# Mutations at a nanobody interface with an SKP1-like protein

The target was an SKP1-like protein from Rosoideae, possibly a single domain of it. The site was a helical surface on which hydrophobic side chains lay among polar and charged ones.

Target sequence: MSKVVRLRSSNNEVFEAAECMITMSKTIRTMINRFQDDQVVIIPLERVDSKTLATVREWCENHVTKSTQKQHQFVEGLDVDVLLHLLNTANYLDMKELGDHMREAIAERAQRKALEEIDPRSFHATVF

Starting binder, a 112-residue nanobody (VHH): EVQLVESGGGLVQAGGSLRLSCVASGIINDDELQAWYRQPPGNERDWVATIIGGFTISADSVKGRFTVSRDNAKNTLYLQMNSLEPEDTATYYCWDFDNGIWGQGTLVTVSS

Structure prediction before any mutation:
Amino acid sequence: MSKVVRLRSSNNEVFEAAECMITMSKTIRTMINRFQDDQVVIIPLERVDSKTLATVREWCENHVTKSTQKQHQFVEGLDVDVLLHLLNTANYLDMKELGDHMREAIAERAQRKALEEIDPRSFHATVF
Amino acid sequence: EVQLVESGGGLVQAGGSLRLSCVASGIINDDELQAWYRQPPGNERDWVATIIGGFTISADSVKGRFTVSRDNAKNTLYLQMNSLEPEDTATYYCWDFDNGIWGQGTLVTVSS
Repeated sequence: MSKVVRLRSSNNEVFEAAECMITMSKTIRTMINRFQDDQVVIIPLERVDSKTLATVREWCENHVTKSTQKQHQFVEGLDVDVLLHLLNTANYLDMKELGDHMREAIAERAQRKALEEIDPRSFHATVF
Repeated sequence: EVQLVESGGGLVQAGGSLRLSCVASGIINDDELQAWYRQPPGNERDWVATIIGGFTISADSVKGRFTVSRDNAKNTLYLQMNSLEPEDTATYYCWDFDNGIWGQGTLVTVSS
């Protein structure tokens, strides 16, 4: 049985760490490796609140299950300010794949908006 | 190694305009993701507008009134603010993603 790993958010809520977050975050893995086996480990994440951690967990679960359609829909449902926040969070948690995806999503949104301003009808051409 | 310095803030009457500048002192890639944020007195820092690869996107609260642009030759990010309202009163910060840095901010006060 592996040790119990918990995350403490910046707003002091404590959650059991999802396996996918441990796998994808070098920051979390580094902190875990500093503790002895068979202990309850609480990893303080002083720069990430509990709502943001839940959002990161959902992204991770979609990623590890290779659910490309779910991941696309999940990201499309987030406002740009949330994408930027997740990009900063990815730097803090050292989650390269999350960071790369958030940057790509922001770029796509900006490009799509520019196309809408030039010719909204070409953007809405029936494609499905 | 890269530093960001905002300028152009000040006191302006409602309905007026200001242009903010953010000068980078260092190497900045042409496709850099940069953004403007603002922090109203006593409140959290809010996203205002972003530029990435020559494309821009703005928060709904400033859409049509604020325009972000960049002059790569001068390493300068701009925020043109028109039709200012008292609710736009805040300290404005620029942000550079690749370097992970913020400027120190410039205060904008919009009076009635």

Residues were numbered sequentially along each chain, not by an antibody convention. All structures and changes in binding described here were computed, and none was measured. Each trial mutated the template, the best design up to that point, and was compared with it.

At the start, binder Leu33 in CDR1 rested against target Arg103 and Ile106, and framework Trp47 covered target Val80, Asp81 and Leu84. The binder's CDR2 residues Ile52, Phe55 and Ile57 lined the target helix running from Arg103 to Ala114. In CDR3, Trp95 met target Asn88, Phe97 met Leu87 and Arg103, and Asp98 formed a salt bridge with Arg103.

## CDR3 beside target Arg103

In trial 1, binder Phe97 to Gln was predicted to be neutral. Glutamine kept the contact with target Leu87 and replaced the ring's packing against Arg103 with a hydrogen bond. The polar interaction may have offset the lost hydrophobic surface. The template retained Phe97.

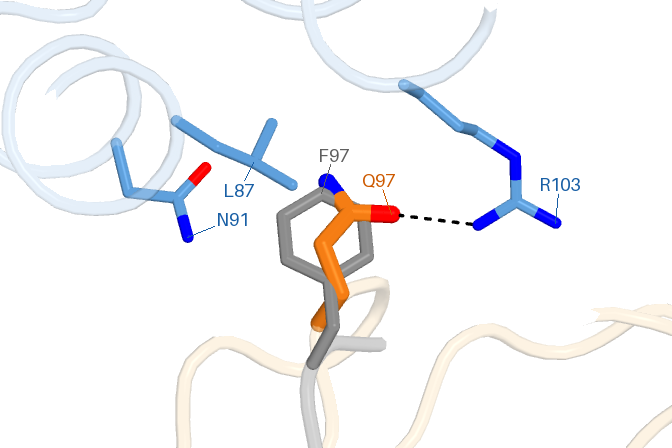
Binder Phe97 to Gln near target Leu87, Asn91 and Arg103, with the old side chain gray, the new one orange and target residues blue. The close-ups each come from a single predicted structure, whose polar contacts are dashed; the text follows the consensus of the predictions, so the two can differ.

## CDR2 and the neighboring loops along the target helices

Trial 2, binder Ile57 to Tyr, was expected to reduce affinity sharply. Isoleucine had nestled among target Val80, Arg109, Ala110 and Lys113, whereas the variant could not be placed reliably on the target. A large, rigid ring may have fitted this space poorly.

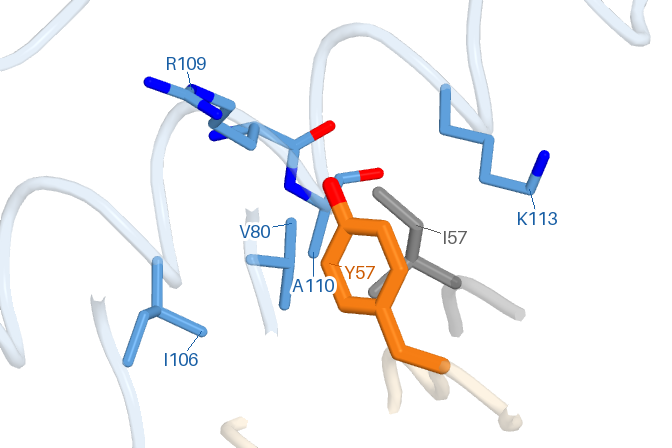
Binder Ile57 to Tyr beside target Val80, Arg109, Ala110 and Lys113.

Trial 3 combined binder Gly53 to Gln with Phe55 to Leu and was expected to enhance affinity. Gln53 brushed target Ala107 and Gln111, where glycine had made no lasting contact. Leu55 kept the ring's contacts with Ala110 and Gln111 but did not reach Ala114. Binder Ile52 gained a contact with target Ile106, while binder Asp31 lost a backbone hydrogen bond to Arg103. CDR2 may have settled more closely against the helix, although neither mutation could be credited separately. Both entered the template.

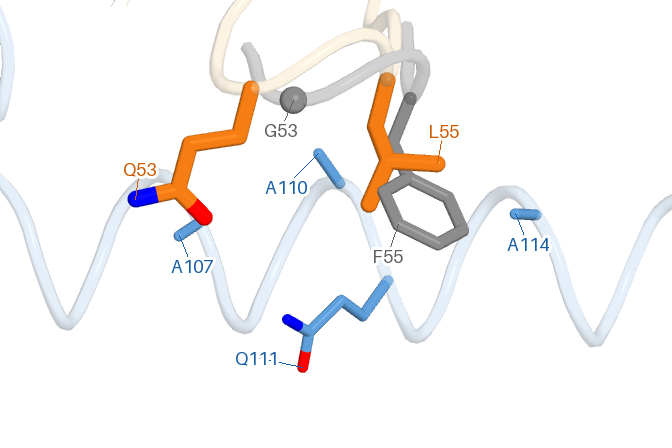
Binder Gly53 to Gln and Phe55 to Leu near target Ala107, Ala110, Gln111 and Ala114.

With binder Leu33 to Phe and Leu55 to Pro, the trial 4 variant was far less likely to bind, by the model. Leu33 had only grazed target Leu84, Leu87 and Arg103, while phenylalanine pressed against Leu87, Arg103 and Ile106. Proline kept the contacts with Ala110 and Gln111, but binder Ile52 lost Ile106. The new ring may have displaced Ile52, or proline may have distorted CDR2.

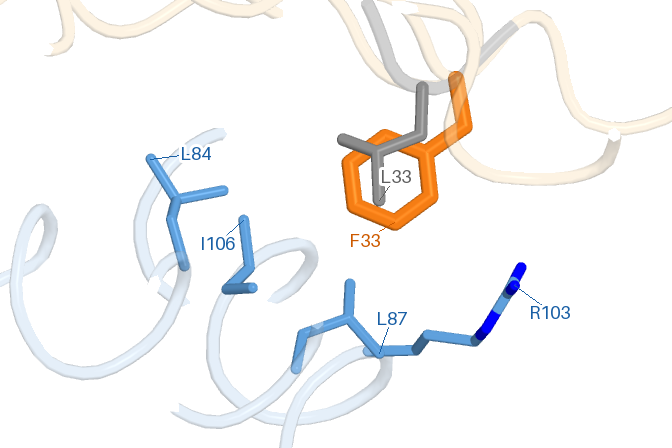
Binder Leu33 to Phe among target Leu84, Leu87, Arg103 and Ile106.

Binder Ile52 to Leu, in trial 5, was predicted to be deleterious. Leucine still met target Ala107 but no longer Ile106, and a new contact between binder Thr50 and target Leu84 did not compensate. Because the two side chains are isomers, the result pointed to shape: isoleucine's branch near the backbone probably suited this surface better.

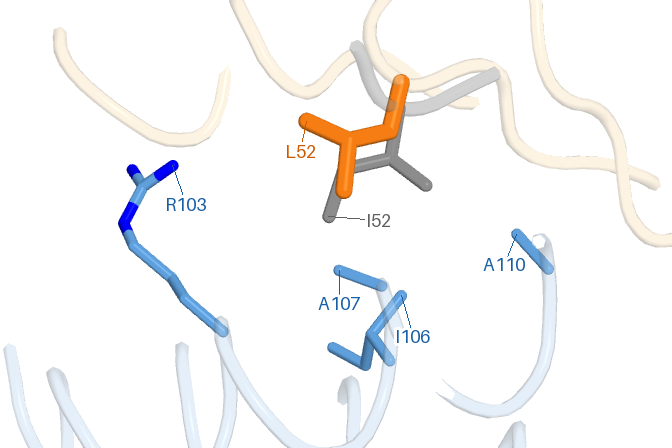
Binder Ile52 to Leu beside target Ile106 and Ala107.

Trial 6 paired binder Ser58 to Tyr with Phe97 to Tyr, and a large reduction in affinity was expected. Neither residue at position 58 engaged the target consistently. In this template Phe97 lay against target Leu84, Leu87 and Asn88, whereas tyrosine met Leu87, Gly99 and Arg103. Binder Trp95 gained Leu87, and Ile52 lost Ile106. The added hydroxyl may have shifted the ring and its neighbors, but an indirect effect of Tyr58 was also possible.

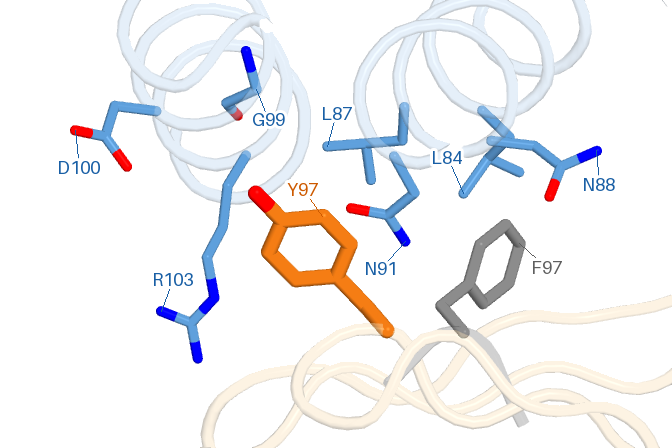
Binder Phe97 to Tyr near target Leu84, Leu87, Asn88, Gly99 and Arg103.

In trial 7, binder Ile52 to Met together with Phe97 to Tyr was predicted to be strongly deleterious. The original residues had contacted both target helices, at Ile106 and Ala107 and at Leu84, Leu87 and Asn88. The variant's position was too uncertain for new contacts to be assigned. Flexible, unbranched methionine may have been a poor substitute for isoleucine, though its effect was inseparable from that of Tyr97.

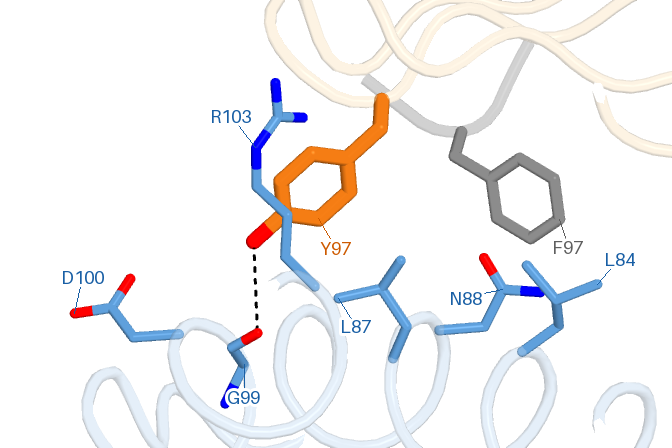
Binder Phe97 to Tyr with target Leu84, Leu87, Asn88 and Arg103.

Binder Ile52 to Val and Leu55 to Glu made the trial 8 variant much less likely to bind, by the model. No dependable arrangement of the complex emerged. Valine shortened the side chain that had reached target Ile106 and Ala107, and glutamate put a charge where leucine had covered Ala110 and Gln111. Either change could have weakened hydrophobic packing.

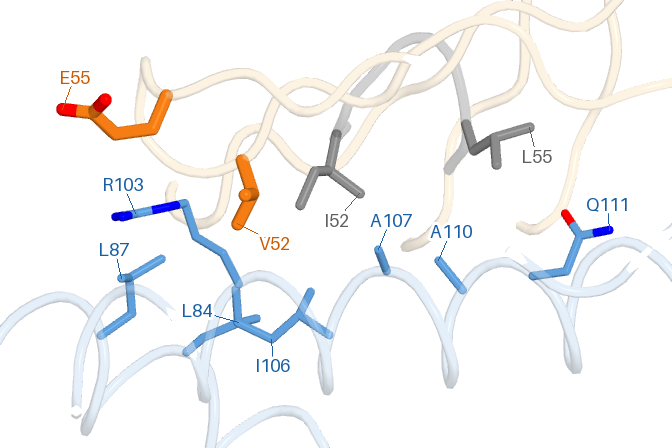
Binder Ile52 to Val and Leu55 to Glu near target Ile106, Ala107, Ala110 and Gln111.

Trial 9, binder Ile57 to Tyr with Phe97 to Tyr, was expected to reduce affinity greatly. Ile57 had contacted target Val80 and Arg109, and Phe97 the patch around Leu87, but the variant's contacts could not be resolved. Tyr57 alone had given a similar result in the starting design, so this trial said little about Tyr97.

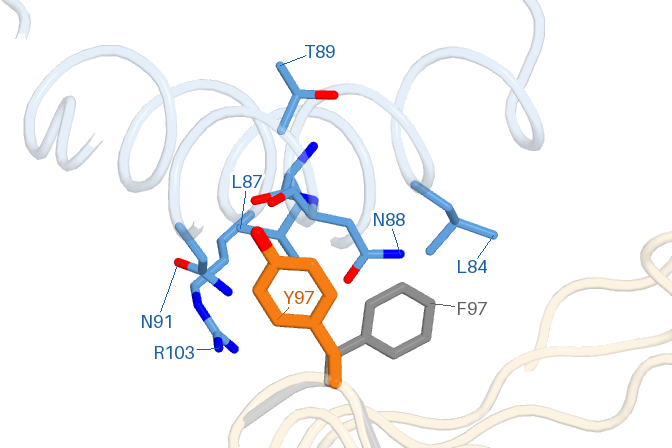
Binder Phe97 to Tyr near target Leu84, Leu87 and Asn88, with the variant laid onto the template's pose.

For binder Thr50 to Gln with Ile52 to Val, in trial 10, the predicted effect was severely deleterious. Thr50 had only skimmed target Leu84, while Ile52 had lain against Ile106 and Ala107. The variant had no reliable placement. A longer polar side chain near Leu84 or a shorter hydrophobic one near Ile106 might have been responsible, but valine was never tested alone.

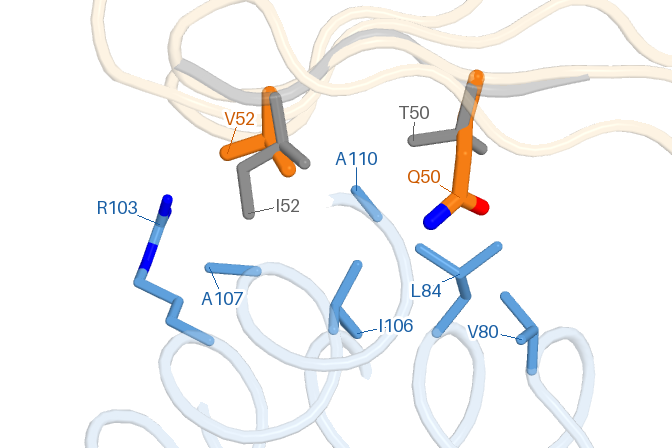
Binder Thr50 to Gln and Ile52 to Val near target Leu84, Ile106 and Ala107, with the variant laid onto the template's pose.

In trial 11, binder Ile52 to Leu plus Ile57 to Thr was expected to reduce affinity markedly. The modelled complex was too uncertain to interpret. Leu52 alone had carried a milder penalty, which suggested an added cost from putting small, polar threonine where isoleucine had met target Val80 and Arg109.

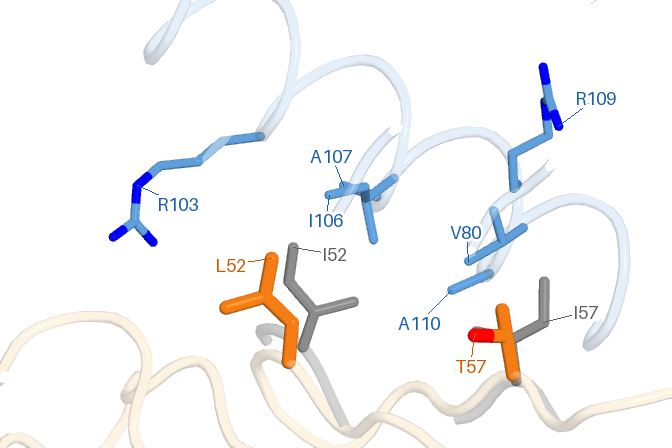
Binder Ile52 to Leu and Ile57 to Thr near target Val80, Ile106, Ala107 and Arg109, with the variant laid onto the template's pose.

## The CDR2 turn at target Ala110 and Gln111

The trial 12 variant, carrying binder Asn29 to Thr and Leu55 to Pro, was less likely to bind, by the model. Position 29 made no persistent target contact before or after. Proline preserved the contacts with target Ala110 and Gln111, yet binder Ile52 lost Ile106, as in trial 4. The recurrence suggested that proline's constrained backbone altered the loop, although neither trial isolated it.

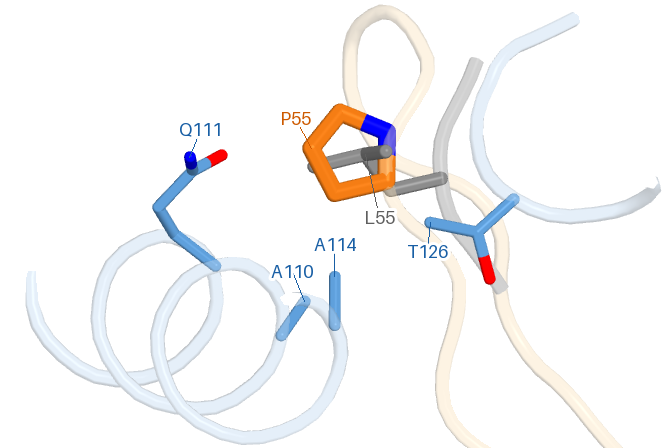
Binder Leu55 to Pro beside target Ala110, Gln111 and Ala114.

Binder Leu55 to Tyr and Ser58 to Tyr, in trial 13, were together predicted to be deleterious. Tyr55 retained target Ala110 and Gln111, reached Ala114 and formed a hydrogen bond with Gln111, while position 58 remained unengaged. Binder Lys63 exchanged a like-charge approach to target Lys113 for a salt bridge with Glu117. These apparently favorable contacts did not explain the outcome.

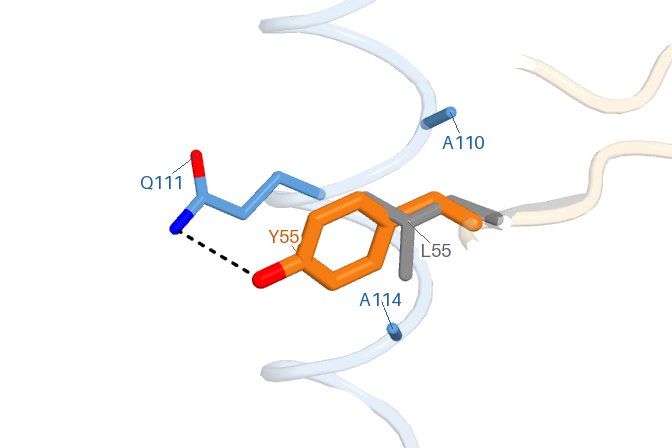
Binder Leu55 to Tyr beside target Ala110, Gln111 and Ala114.

## CDR3, target Asn88 and the flanking hydrophobic contacts

Trial 14 introduced binder Ile57 to Leu and Gly100 to Phe, a combination predicted to be beneficial. Leu57 kept target Val80 and Arg109 and added Ala110 and Lys113. Phe100 lay against Asn88 and Asn91, where glycine had offered no side chain. Binder Phe97 also gained a backbone hydrogen bond to target Arg103, and binder Lys63 no longer lay close to the like charge of Lys113. Broader coverage of both helices was a plausible cause, with the share of each mutation unknown. Both were carried forward.

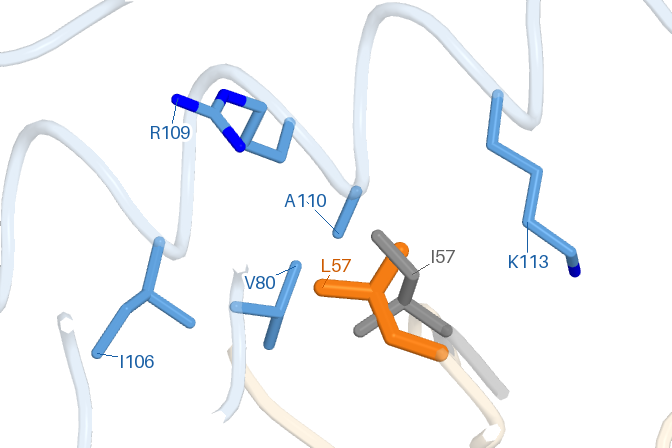
Binder Ile57 to Leu among target Val80, Arg109, Ala110 and Lys113.

In trial 15, binder Leu55 to Ser with Phe97 to Glu was expected to reduce affinity. Serine kept target Ala110 but lost Gln111. Glutamate retained Leu87 and formed a salt bridge with Arg103, but gave up Leu84, Asn88 and the backbone hydrogen bond. Binder Ile52 also lost target Ile106. The new charge pair apparently did not repay these combined losses.

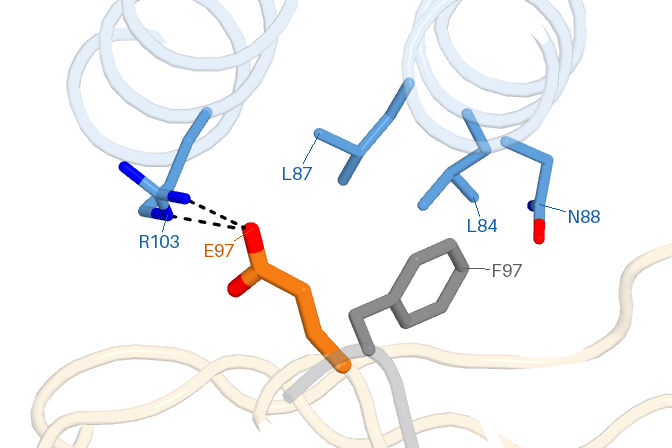
Binder Phe97 to Glu near target Leu84, Leu87, Asn88 and Arg103.

Binder Trp95 to Tyr made the trial 16 variant more likely to bind, by the model. Both side chains lay against target Asn88 and formed a hydrogen bond with it, so the contacts did not account for the gain. The smaller ring may simply have fitted more easily. Tyr95 joined the template.

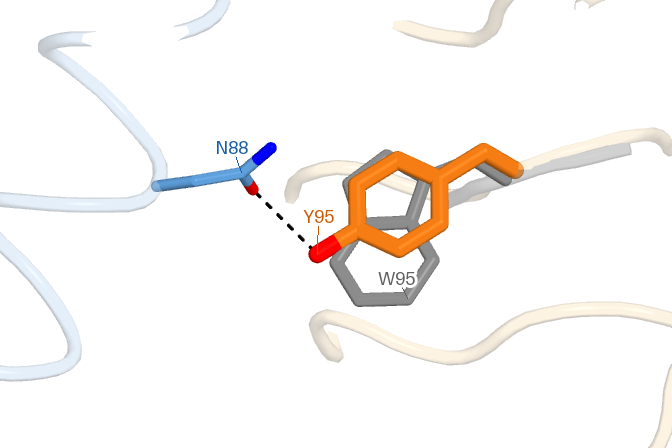
Binder Trp95 to Tyr beside target Asn88.

In trial 17, binder Leu33 to Tyr was predicted to be deleterious. Leucine had bridged target Leu84 and Ile106, whereas tyrosine kept Ile106 and traded Leu84 for Leu87 and Arg103. Binder Phe100 lost its contact with target Asn88. Phe33 had met the same target residues in trial 4, suggesting that a ring here disturbed neighboring binder side chains.

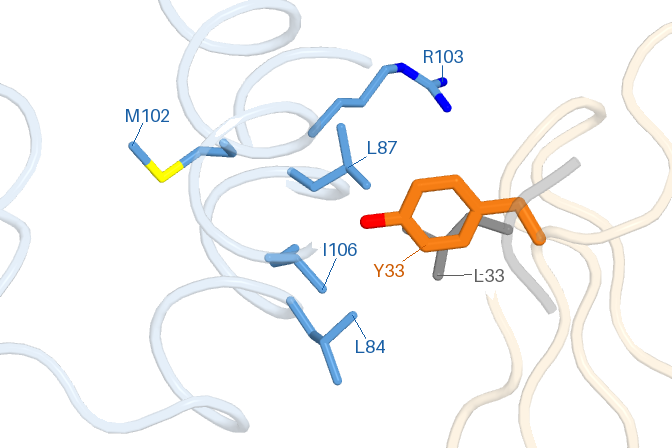
Binder Leu33 to Tyr among target Leu84, Leu87, Arg103 and Ile106.

Trial 18, binder Leu57 to His, was expected to reduce affinity. Histidine maintained contact with target Val80, Arg109 and Lys113 but lost Ala110. A flat, polar ring probably matched this space less well than an aliphatic side chain, consistent with the results for tyrosine and threonine.

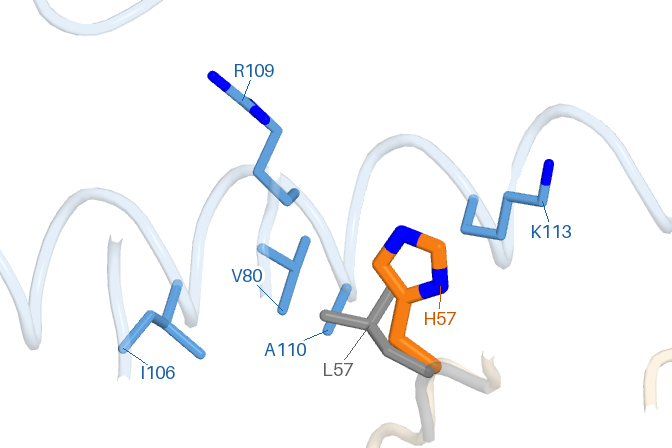
Binder Leu57 to His among target Val80, Arg109, Ala110 and Lys113.

## The interface as a whole

The best design was the trial 16 variant, carrying Gly53 to Gln, Phe55 to Leu, Ile57 to Leu, Trp95 to Tyr and Gly100 to Phe. Its interface was modelled with confidence, and it was far more likely to bind than the starting design, by the model.

Final sequence: EVQLVESGGGLVQAGGSLRLSCVASGIINDDELQAWYRQPPGNERDWVATIIQGLTLSADSVKGRFTVSRDNAKNTLYLQMNSLEPEDTATYYCYDFDNFIWGQGTLVTVSS

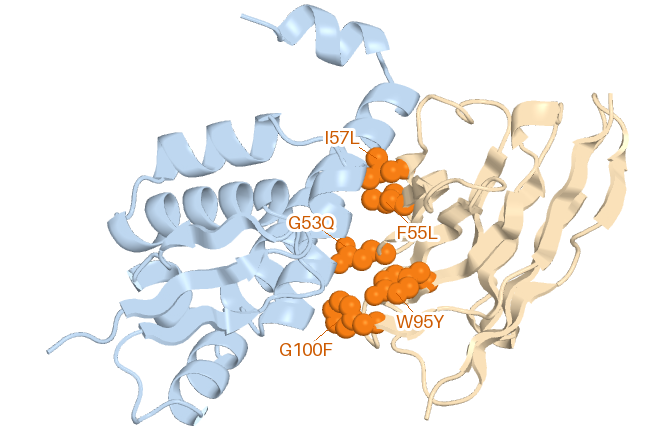
The final complex, with the target pale blue, the binder pale orange and side chains that differ from the start as orange spheres.

The predictions favored medium-sized aliphatic side chains in CDR1 and CDR2. Binder Leu33 spanned target Leu84 and Ile106, Ile52 met Ile106 and Ala107, Leu55 covered Ala110 and Gln111, and Leu57 fitted among Val80, Arg109, Ala110 and Lys113. Loss of the contact between binder Ile52 and target Ile106 repeatedly accompanied weaker predicted binding.

Aromatic side chains were favored along the other helix, with binder Trp47 over target Val80, Asp81 and Leu84, and Tyr95, Phe97 and Phe100 around Asn88. Position 97 had also tolerated glutamine in the starting design. Polar support came from the salt bridge between binder Asp98 and target Arg103, and from hydrogen bonds linking binder Tyr95 to Asn88, Thr56 to Lys113 and the Phe97 backbone to Arg103.

The predictions argued against rings at binder positions 33 and 57 and against replacing Ile52, even conservatively. They also disfavored proline or polar residues at 55 and tyrosine at 58 or 97, although these were tested only in combinations. Overall, they favored side chains that fitted the helices without disturbing their neighbors over those that merely added bulk or a salt bridge.